# An antibody interface with cytochrome c oxidase assembly factor 6 homolog

Target, cytochrome c oxidase assembly factor 6 homolog: MSFPKKEQRTKCYSARDEYWNCLDQNQDKNEKEADQVCSKFRNLFEQQCPAQWVSHFSRKYKYLKFKEKMDAGFDPVLDDPSKNKKST

Starting antibody Fv: VH: QVQLVQSGAEVKKPGSSVKVSCKASGYDFHATFLHWVRQAPGQGLEWMGEILPDISEADYNQRFKGRVTITADESTSTAYMELSSLRSEDTAVYYCAREEYDKGQSLAIWGQGTLVTVSS VL: DIVMTQTPLSLSVTPGQPASISCRSSQSLLDSDGKTSLHWYLQKPGQSPQLLIYEVSNRYSGVPDRFSGSGSGTDFTLKISRVEAEDVGVYYCMQTLQFPYTFGQGTKLEIK

Here is the predicted structure of the unmutated complex.
């Protein structure tokens, strides 16, 4: 297996970022709808990156979104009733 | 030919920080995920985090609650792990390890380990 | 966190006899690419861990063919067909499906 060259790695990172940006802009949709809207970007990301990096970056994206919720004070245990308090 | 060589053992006081280095040779440092794993005396392995040096992107085990910072210096092919606010339970051998291309996220190559002792 | 549970935690084997180590995950380790993110390591006394098996059943370079891995989903097994003295150490399974990556508790193999 050949190791990806710098040019190919740069294309991979750019495609990932474009796909992630599309997902970020579509966070108001369920997973199925967001995937449909972003499918062109997903396909390019999967084409430009090694498969094991696609897997790695995909789990990173999910983790980053979970971490953003936790950093914003979301607590799945506590937030059910307390979400009604944030109308400012 | 692929090697990860770590900095030497350290003795630290509680509340201080430690920074362990991991110098890579014999492979493309930029495009390989490099991980940090620790092992307390007589205990198992605990994953601390990882970095992709090419873009300086790191991921951390939240168990360390922001006490861990992983960085890389591409010019010297060296990764660093800094652990702050040290406690006695942070006494462990700290390993760097790297993935090998096309072997999944398995840790194919390991450094020799760095003993960090935290004592009052 | 995905919890990885190894059994037995300690194993004493007569040289030349087979050994089997079990690893169970708290959820499926099957990834979206059809590969299963389960790996095995051996840490010999006084040494760093070394990769034995990646993605369930693939032997890493230089690993003797007496080592084999199998399993799927949540249940995995490492087998040594004929234990040798150099096989002494602690065996760990590891998942890399999701952060944080986690290891089993280890299985210490001894020669009796």
């Amino acid at each position: 297996m050949s190791f990806p060259k710098k040019e190919q790695r740069t294309k991979c990172y750019s495609a990932r970022d474009e796909y992630w940006n599309c997902l970020d802009q579509n966070q108001d949709k369920n997973e199925k709808e967001a995937d449909q809207v972003c499918s062109k970007f997903r396909n390019l990301f999967e084409q430009q990156c090694p498969a094991q990096w696609v897997s790695h970056f995909s789990r990173k994206y999910k983790y980053l979104k979970f971490k953003e919720k936790m950093d914003a004070g979301f607590d799945p245990v506590l937030d059910d009733p307390s979400k009604n308090k944030k109308s400012t | 030919q692929v090697q990860l060589v770590q900095s030497g053992a350290e003795v630290k006081k509680p509340g201080s920080s430690v920074k362990v280095s991991c110098k890579a040779s014999g492979y493309d440092f930029h495009a390989t995920f490099l991980h940090w794993v620790r092992q307390a005396p007589g205990q198992g392995l605990e994953w601390m985090g990882e970095i992709l040096p090419d873009i300086s992107e790191a991921d951390y085990n939240q168990r360390f609650k922001g006490r861990v910072t992983i960085t890389a210096d591409e010019s010297t092919s060296t990764a660093y792990m800094e652990l702050s606010s040290l406690r006695s339970e942070d006494t462990a051998v700290y390993y760097c390890a790297r993935e090998e291309y096309d072997k999944g996220q398995s840790l194919a190559i390991w450094g020799q380990g760095t003993l960090v002792t935290v004592s009052s | 966190d995905i919890v990885m549970t190894q059994t037995p935690l300690s194993l004493s084997v007569t040289p030349g006899q087979p050994a089997s180590i079990s690893c169970r995950s708290s959820q499926s380790l099957l990834d979206s690419d059809g590969k299963t993110s389960l790996h095995w390591y051996l840490q010999k006394p006084g040494q760093s861990p070394q990769l034995l098996i990646y993605e369930v059943s693939n032997r890493y370079s230089g690993v003797p063919d007496r080592f084999s891995g199998s399993g799927s989903g949540t249940d995995f097994t490492l087998k040594i067909s004929r234990v040798e003295a150099e096989d002494v150490g602690v065996y760990y399974c590891m998942q890399t499906l999701q952060f944080p990556y986690t290891f089993g508790q280890g299985t210490k193999l001894e020669i009796k």

The site is mostly helical, with an N-terminal loop at one edge. It mixes aromatic target residues (F3, Y13, W53, H56, F57, Y63) with basic ones (R9, R16, R59, K60). All structures and binding effects described here come from computation, and none has been measured.

Numbering runs sequentially along each chain. Antibody residues are marked VH or VL, and unmarked residues belong to the target. Each design is compared with the parent sequence, the best one up to that point.

## CDR-H1, CDR-L1 and their neighbors

VH A31G/S106T leaves predicted binding about the same, so the start remains the parent sequence. The methyl group of VH A31 rests against F3, R9 and W53, which glycine only grazes. Neither residue at VH 106 holds a contact. New interactions elsewhere, including a hydrogen bond from VH E99 to H56, may offset the lost packing.

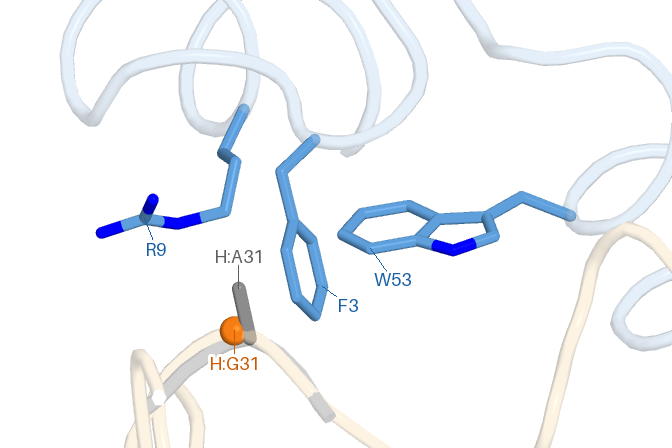
VH A31G with target F3, R9 and W53; close-ups show old side chains in gray, new ones in orange and target residues in blue. Here and below, any dashes link polar atoms that lie close in one sampled model; the discussion ignores those that don't recur across predictions.

VH D54P/K103R/G104Y with VL F99P is computed to be unfavorable and is set aside. Its placement on the target is uncertain, so only the old contacts can guide us. VH D54 forms a salt bridge with R9 and a hydrogen bond with Y13, the VH G104 backbone bonds to Q52, and VL F99 lies against H56, R59 and Y63. Proline supplies neither a charge nor an aromatic face, which may explain the decline.

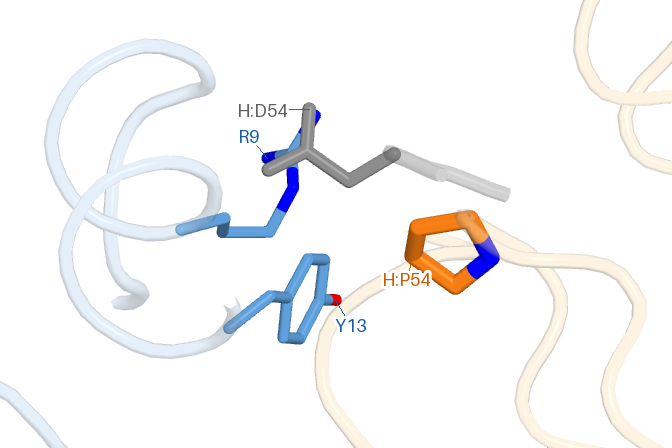
VH D54P beside target R9 and Y13.

VH T32Y with VL K35E/S37Y gives a better predicted binder, which becomes the parent sequence. VH Y32 packs against F3, where threonine hardly reached. VL Y37 hydrogen-bonds to S55 and lies along R59, whereas serine had no lasting contact. VL 35 stays off the target. The longer reach of the tyrosines plausibly helps, although no edit is tested alone.

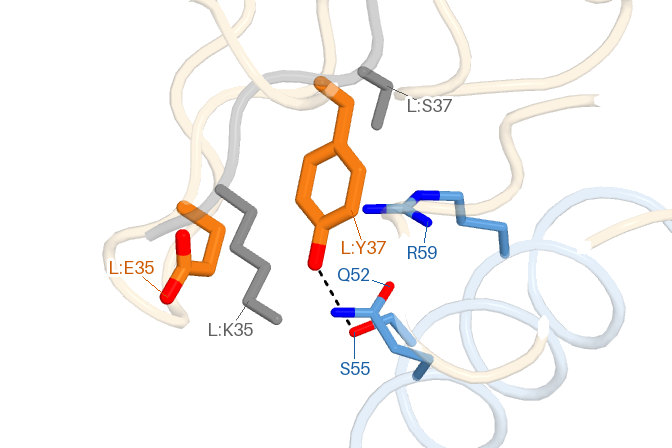
VL K35E/S37Y with target Q52, S55 and R59.

VH H30D/Y101I/Q105T with VL D31Y is computed to be favorable, and all four edits enter the parent sequence. VH D30 puts a negative charge near K6 and R9, with little direct contact. VH I101 keeps F3 and P50 and exchanges S2 and P4 for W53. VH T105 retains H56 and R59 but loses the hydrogen bonds to Q52. VL Y31 replaces a salt bridge to R59 with packing, a reasonable exchange because arginine's flat end can lie against a ring.

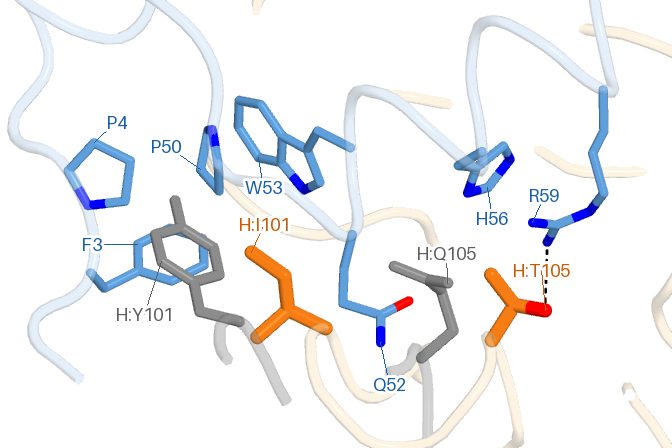
VH Y101I/Q105T among target F3, P50, Q52, W53, H56 and R59.

## The surface around target R9 and Y13

VH A31E/E50H/L52Y with VL Y31N is a much poorer predicted binder and is dropped. No reliable arrangement of the complex emerges. In the parent sequence, VH E50 bonds to H56 and pairs with K60, VH L52 sits against Y13 and F57, and VL Y31 covers R59. Losing that acid or that ring could hurt, as could crowding from larger side chains at VH 31 and 52.

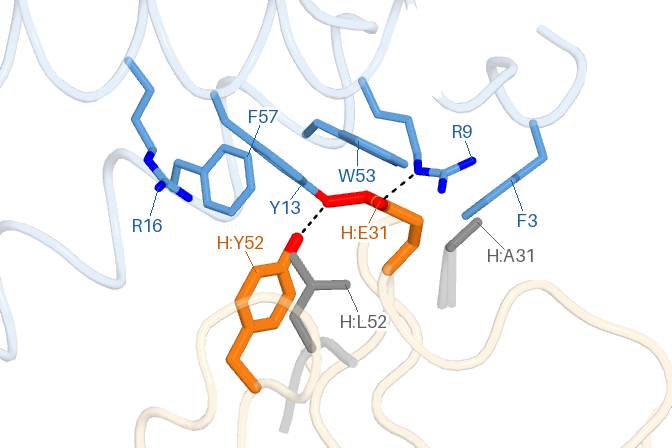
VH A31E/L52Y with target F3, R9, Y13 and F57.

For VH L52D/I101Y with VL Y101L, the computed effect is strongly unfavorable, and the parent sequence stands. VH D52 hydrogen-bonds to Y13 but lacks leucine's contact with F57. VH Y101 meets F3, Q52 and W53, VL 101 loses its faint contacts, and VH A31 comes away from F3 and R9. Placing a carboxylate on an aromatic patch may cost more in lost hydration than a hydrogen bond repays.

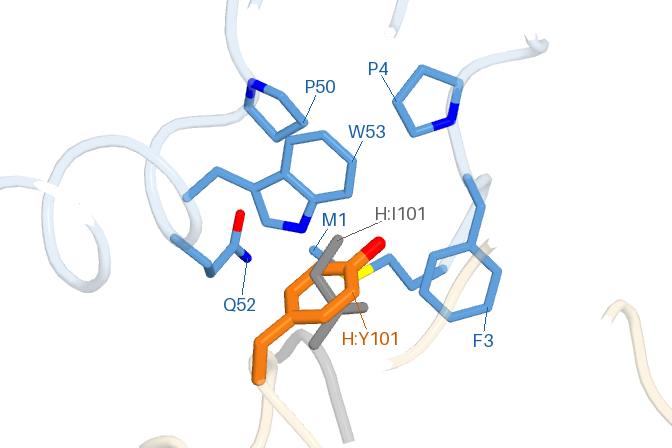
VH I101Y near target F3, P50, Q52 and W53.

VH A31D/E99Y/D102S is computed to be roughly neutral and is not kept. VH D31 trades packing for a salt bridge to R9, but VH D28 loses its own, so one acid seems simply to replace another. Likewise, VH Y99 keeps the hydrogen bond to H56 and adds packing there while VH T105 gives it up. VH 102 remains peripheral.

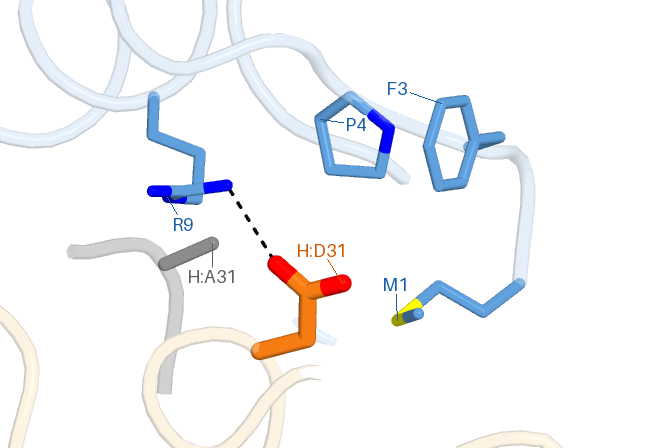
VH A31D with target M1, F3, P4 and R9.

VH D54L/E57Q with VL T96D/L97D yields a far poorer predicted binder, which is discarded. It cannot be placed with confidence. The VH edits remove the acids that pair with R9, R16 and K60, a likely cost on so basic a surface. The VL edits add acids near R59, but those positions hold it through their backbones, so the new charges need not point toward it.

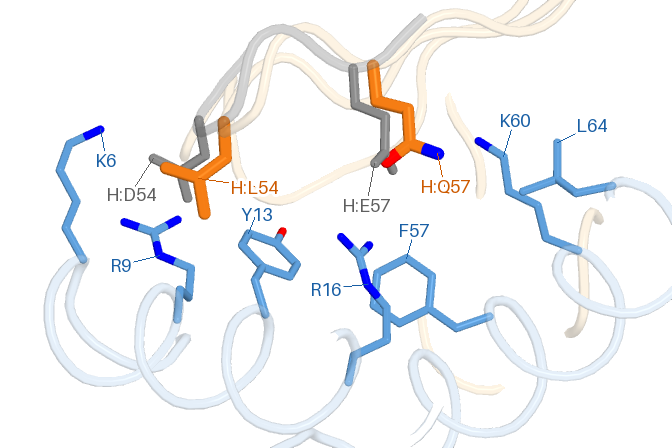
VH D54L/E57Q with target R9, Y13, R16 and K60.

VH F33M/L52G with VL Y37R is computed to be very unfavorable and goes no further. Again the bound geometry is unresolved. VH F33 and VH L52 had together covered Y13, H56 and F57, and VL Y37 had engaged S55 and R59. Thinning that hydrophobic cover may be the problem, though the positive charge introduced near R59 cannot be judged separately.

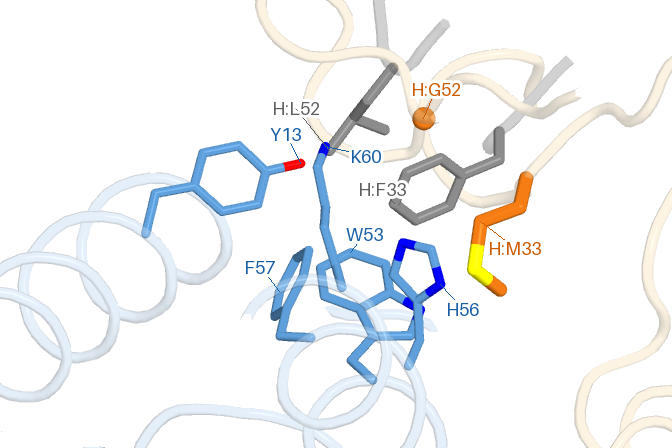
VH F33M/L52G near target Y13, H56 and F57.

## CDR-H3 and CDR-L3 around target H56

VH I101Y/T105Q makes a better predicted binder and becomes the parent sequence. VH Y101 gives up P50 and W53, keeps F3, and hydrogen-bonds to the M1 backbone. VH Q105 still packs against H56 and now bonds to it instead of R59. Both edits restore starting residues, which suggests that the earlier four-edit gain came from VH H30D, VL D31Y or both.

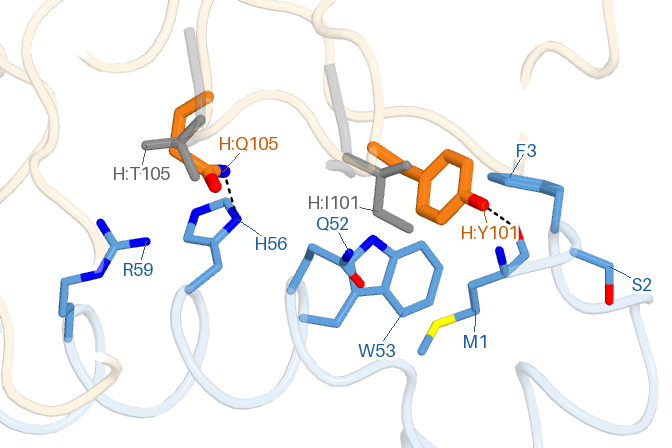
VH I101Y/T105Q with target M1, F3, W53, H56 and R59.

The computed effect of VH Y101F/K103G/Q105Y/L107D is unfavorable, so the parent sequence stays. VH F101 loses the bond to M1 but packs more widely, and VH Y105 bonds to Q52, S55, H56 and R59. A busier interface is evidently no guarantee. The salt bridge from VH E50 to K60 disappears, and the edits at VH 103 and 107, both off the target, might disturb the loop itself.

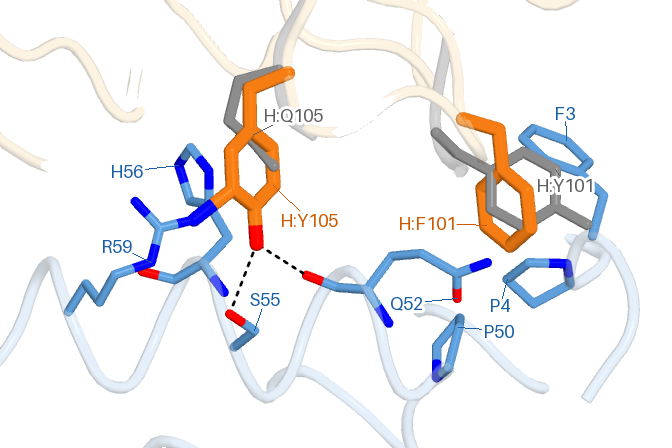
VH Y101F/Q105Y among target F3, Q52, S55, H56 and R59.

With VL L97V/Y101F, predicted binding hardly changes, and neither edit is retained. VL 97 loses its backbone hydrogen bond to R59, and VL 101 loses a glancing contact with H56. Meanwhile VH L52 regains F57 and VH D59 pairs with K67, which may balance the account.

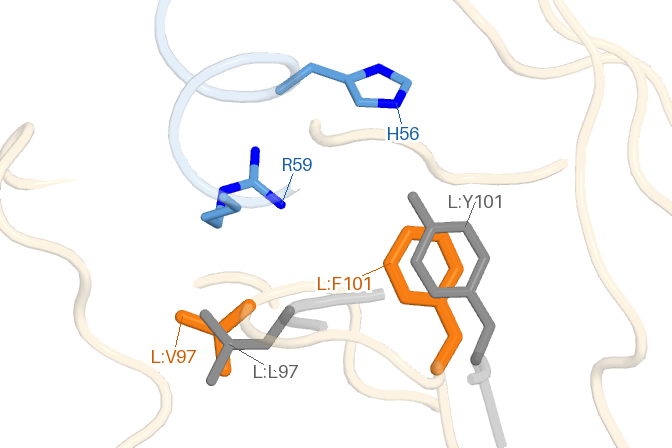
VL L97V/Y101F beside target H56 and R59.

VH L52D/E99F/Q105H with VL Y101F is a poorer predicted binder and is left behind. VH F99 packs against H56, VH H105 bonds to Q52 and R59, and VL F101 makes no stable contact. However, VH D52 replaces packing against Y13 with a hydrogen bond, and VH E57 loses its salt bridge to K60. Both designs carrying VH L52D decline, consistent with a preference for leucine there.

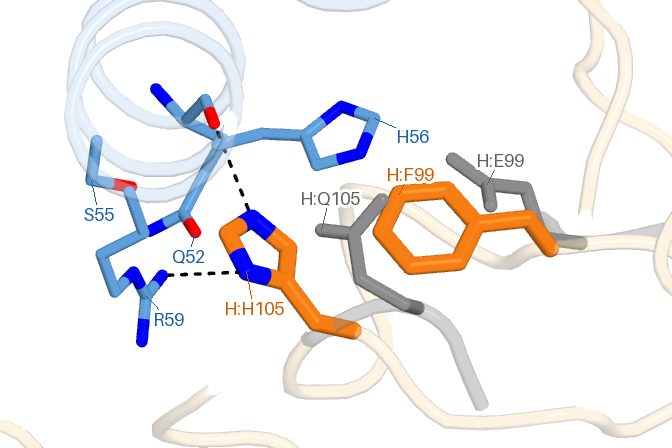
VH E99F/Q105H with target Q52, S55, H56 and R59.

## The target's basic flanks and N-terminal loop

VH E57Y/D59N with VL L97D is computed to be strongly unfavorable and is not adopted. VH Y57 lies against W20, F57 and K60, VH N59 meets K60 and Y63, and VL D97 keeps the backbone bond to R59. The salt bridges from the edited VH positions to R16 and K60 vanish, as does that of VH E50. Packing appears to be a poor substitute for charge pairing here.

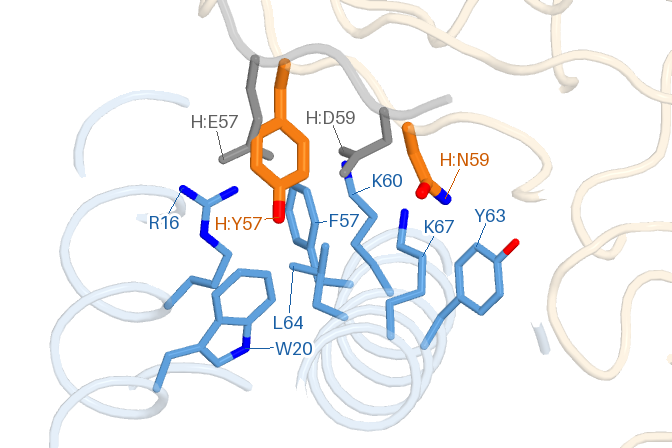
VH E57Y/D59N near target R16, W20, F57, K60 and Y63.

VH A31D/Y101M produces a poorer predicted binder, leaving the parent sequence in place. VH D31 again takes up R9 as VH D28 lets go. VH M101 touches F3, P50, Q52 and W53 but lacks tyrosine's hydrogen bond to M1. The exchange of acids may offer too little to cover the loss of the tyrosine.

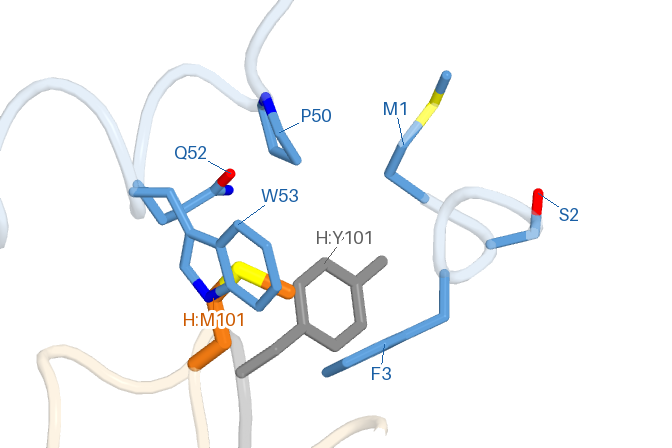
VH Y101M with target M1, F3, P50, Q52 and W53.

VH D28E with VL Y37K comes out about level in predicted binding and is not carried forward. VH E28 preserves the salt bridge to R9. VL K37 loses tyrosine's contacts with S55 and R59 and sets a positive charge beside that arginine. These local changes do not explain the tie, though gains elsewhere, such as VH D59 pairing with K67, may compensate.

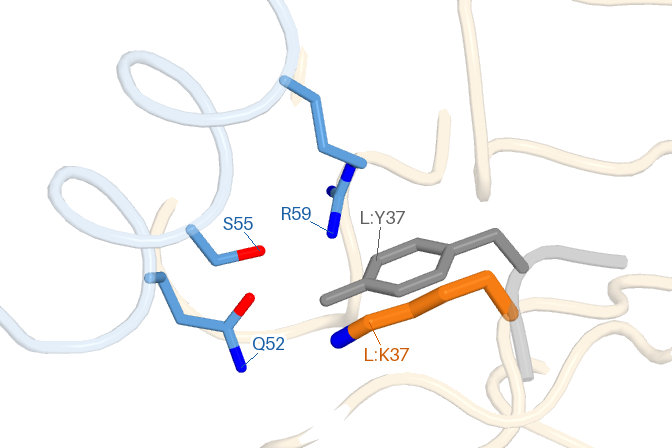
VL Y37K beside target Q52, S55 and R59.

VH A31D/Y101M/Q105Y with VL T96S is computed to be about neutral, and the parent sequence holds. VH D31 pairs with K5 and R9, VH M101 shifts from M1 and F3 to Q52, W53 and H56, and VH Y105 leaves H56 for Q52, S55 and R59. VL S96 keeps the backbone bond to R59. Since VH A31D/Y101M alone is unfavorable, one or both added edits appear to make up the difference.

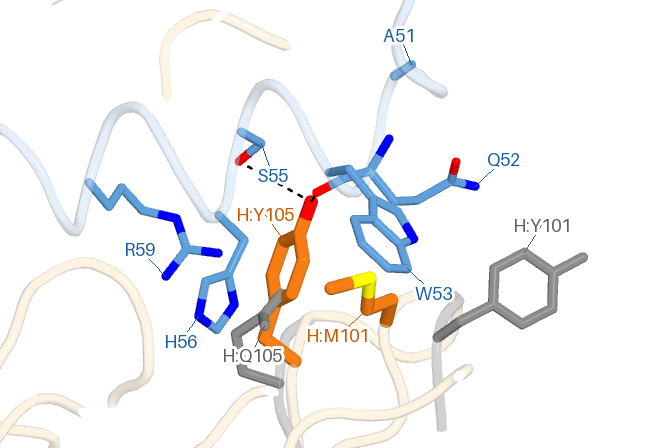
VH Y101M/Q105Y with target Q52, W53, S55, H56 and R59, the old binder laid onto the new pose.

VH A31M/I55D/Y101V is a much poorer predicted binder and is rejected. The complex has no dependable geometry. The edits enlarge the small side chain facing F3 and R9, put a charge where VH I55 rests on Y13, and remove the tyrosine that bonds to M1. Any of these could contribute.

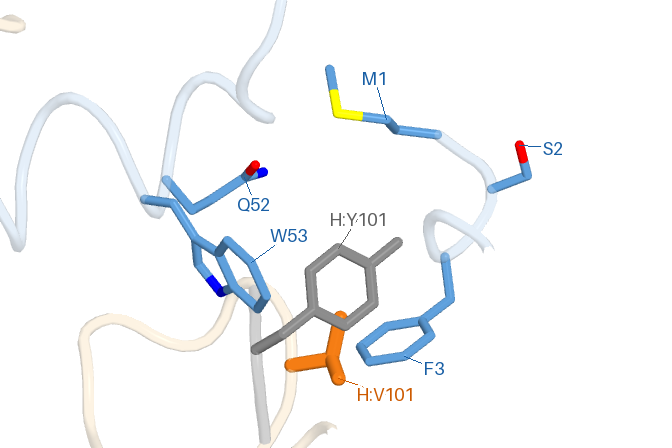
VH Y101V with target M1, F3, Q52 and W53, the variant laid onto the earlier design's pose.

## The whole interface

The best design carries VH H30D/T32Y and VL D31Y/K35E/S37Y. It is a far better predicted binder than the start, and its interface is modelled with moderate confidence.

Its sequence: VH: QVQLVQSGAEVKKPGSSVKVSCKASGYDFDAYFLHWVRQAPGQGLEWMGEILPDISEADYNQRFKGRVTITADESTSTAYMELSSLRSEDTAVYYCAREEYDKGQSLAIWGQGTLVTVSS VL: DIVMTQTPLSLSVTPGQPASISCRSSQSLLYSDGETYLHWYLQKPGQSPQLLIYEVSNRYSGVPDRFSGSGSGTDFTLKISRVEAEDVGVYYCMQTLQFPYTFGQGTKLEIK

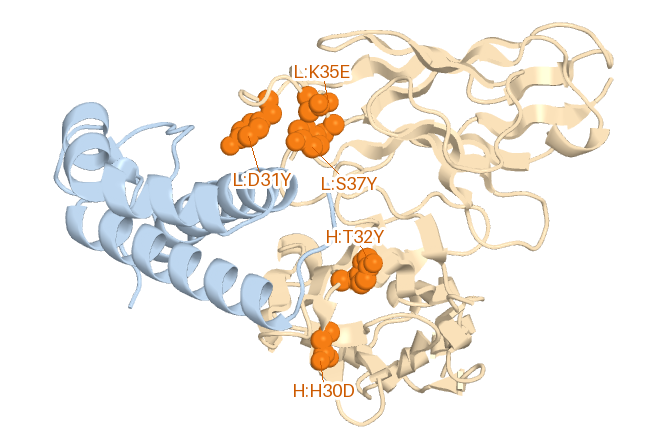
The final complex, with the target in pale blue, the binder in pale orange and side chains that differ from the start as orange spheres.

The predictions favor acids facing the target's basic residues: VH D28 and VH D54 at R9, VH E57 at R16 and K60, and VH E50 and VH D59 at K60. Between them they favor hydrophobic cover, with VH L52 and VH I55 on Y13 and VH F33 on H56 and F57. Tyrosines suit the edges, at VH 32 and 101 around F3 and at VL 31 and 37 around S55 and R59, although one design tolerates lysine at VL 37. VH Q105 gives H56 a polar partner, the VL 96 and 97 backbones hold R59, and VL F99 covers K60 and Y63.

Because the edits come in groups, these preferences are inferences. The predictions argue against removing the CDR-H2 acids, putting charges at VH 52 or 55, greatly changing the size of VH 52, or introducing proline at contact positions. They favor added packing when the salt bridges and the hydrophobic center stay in place.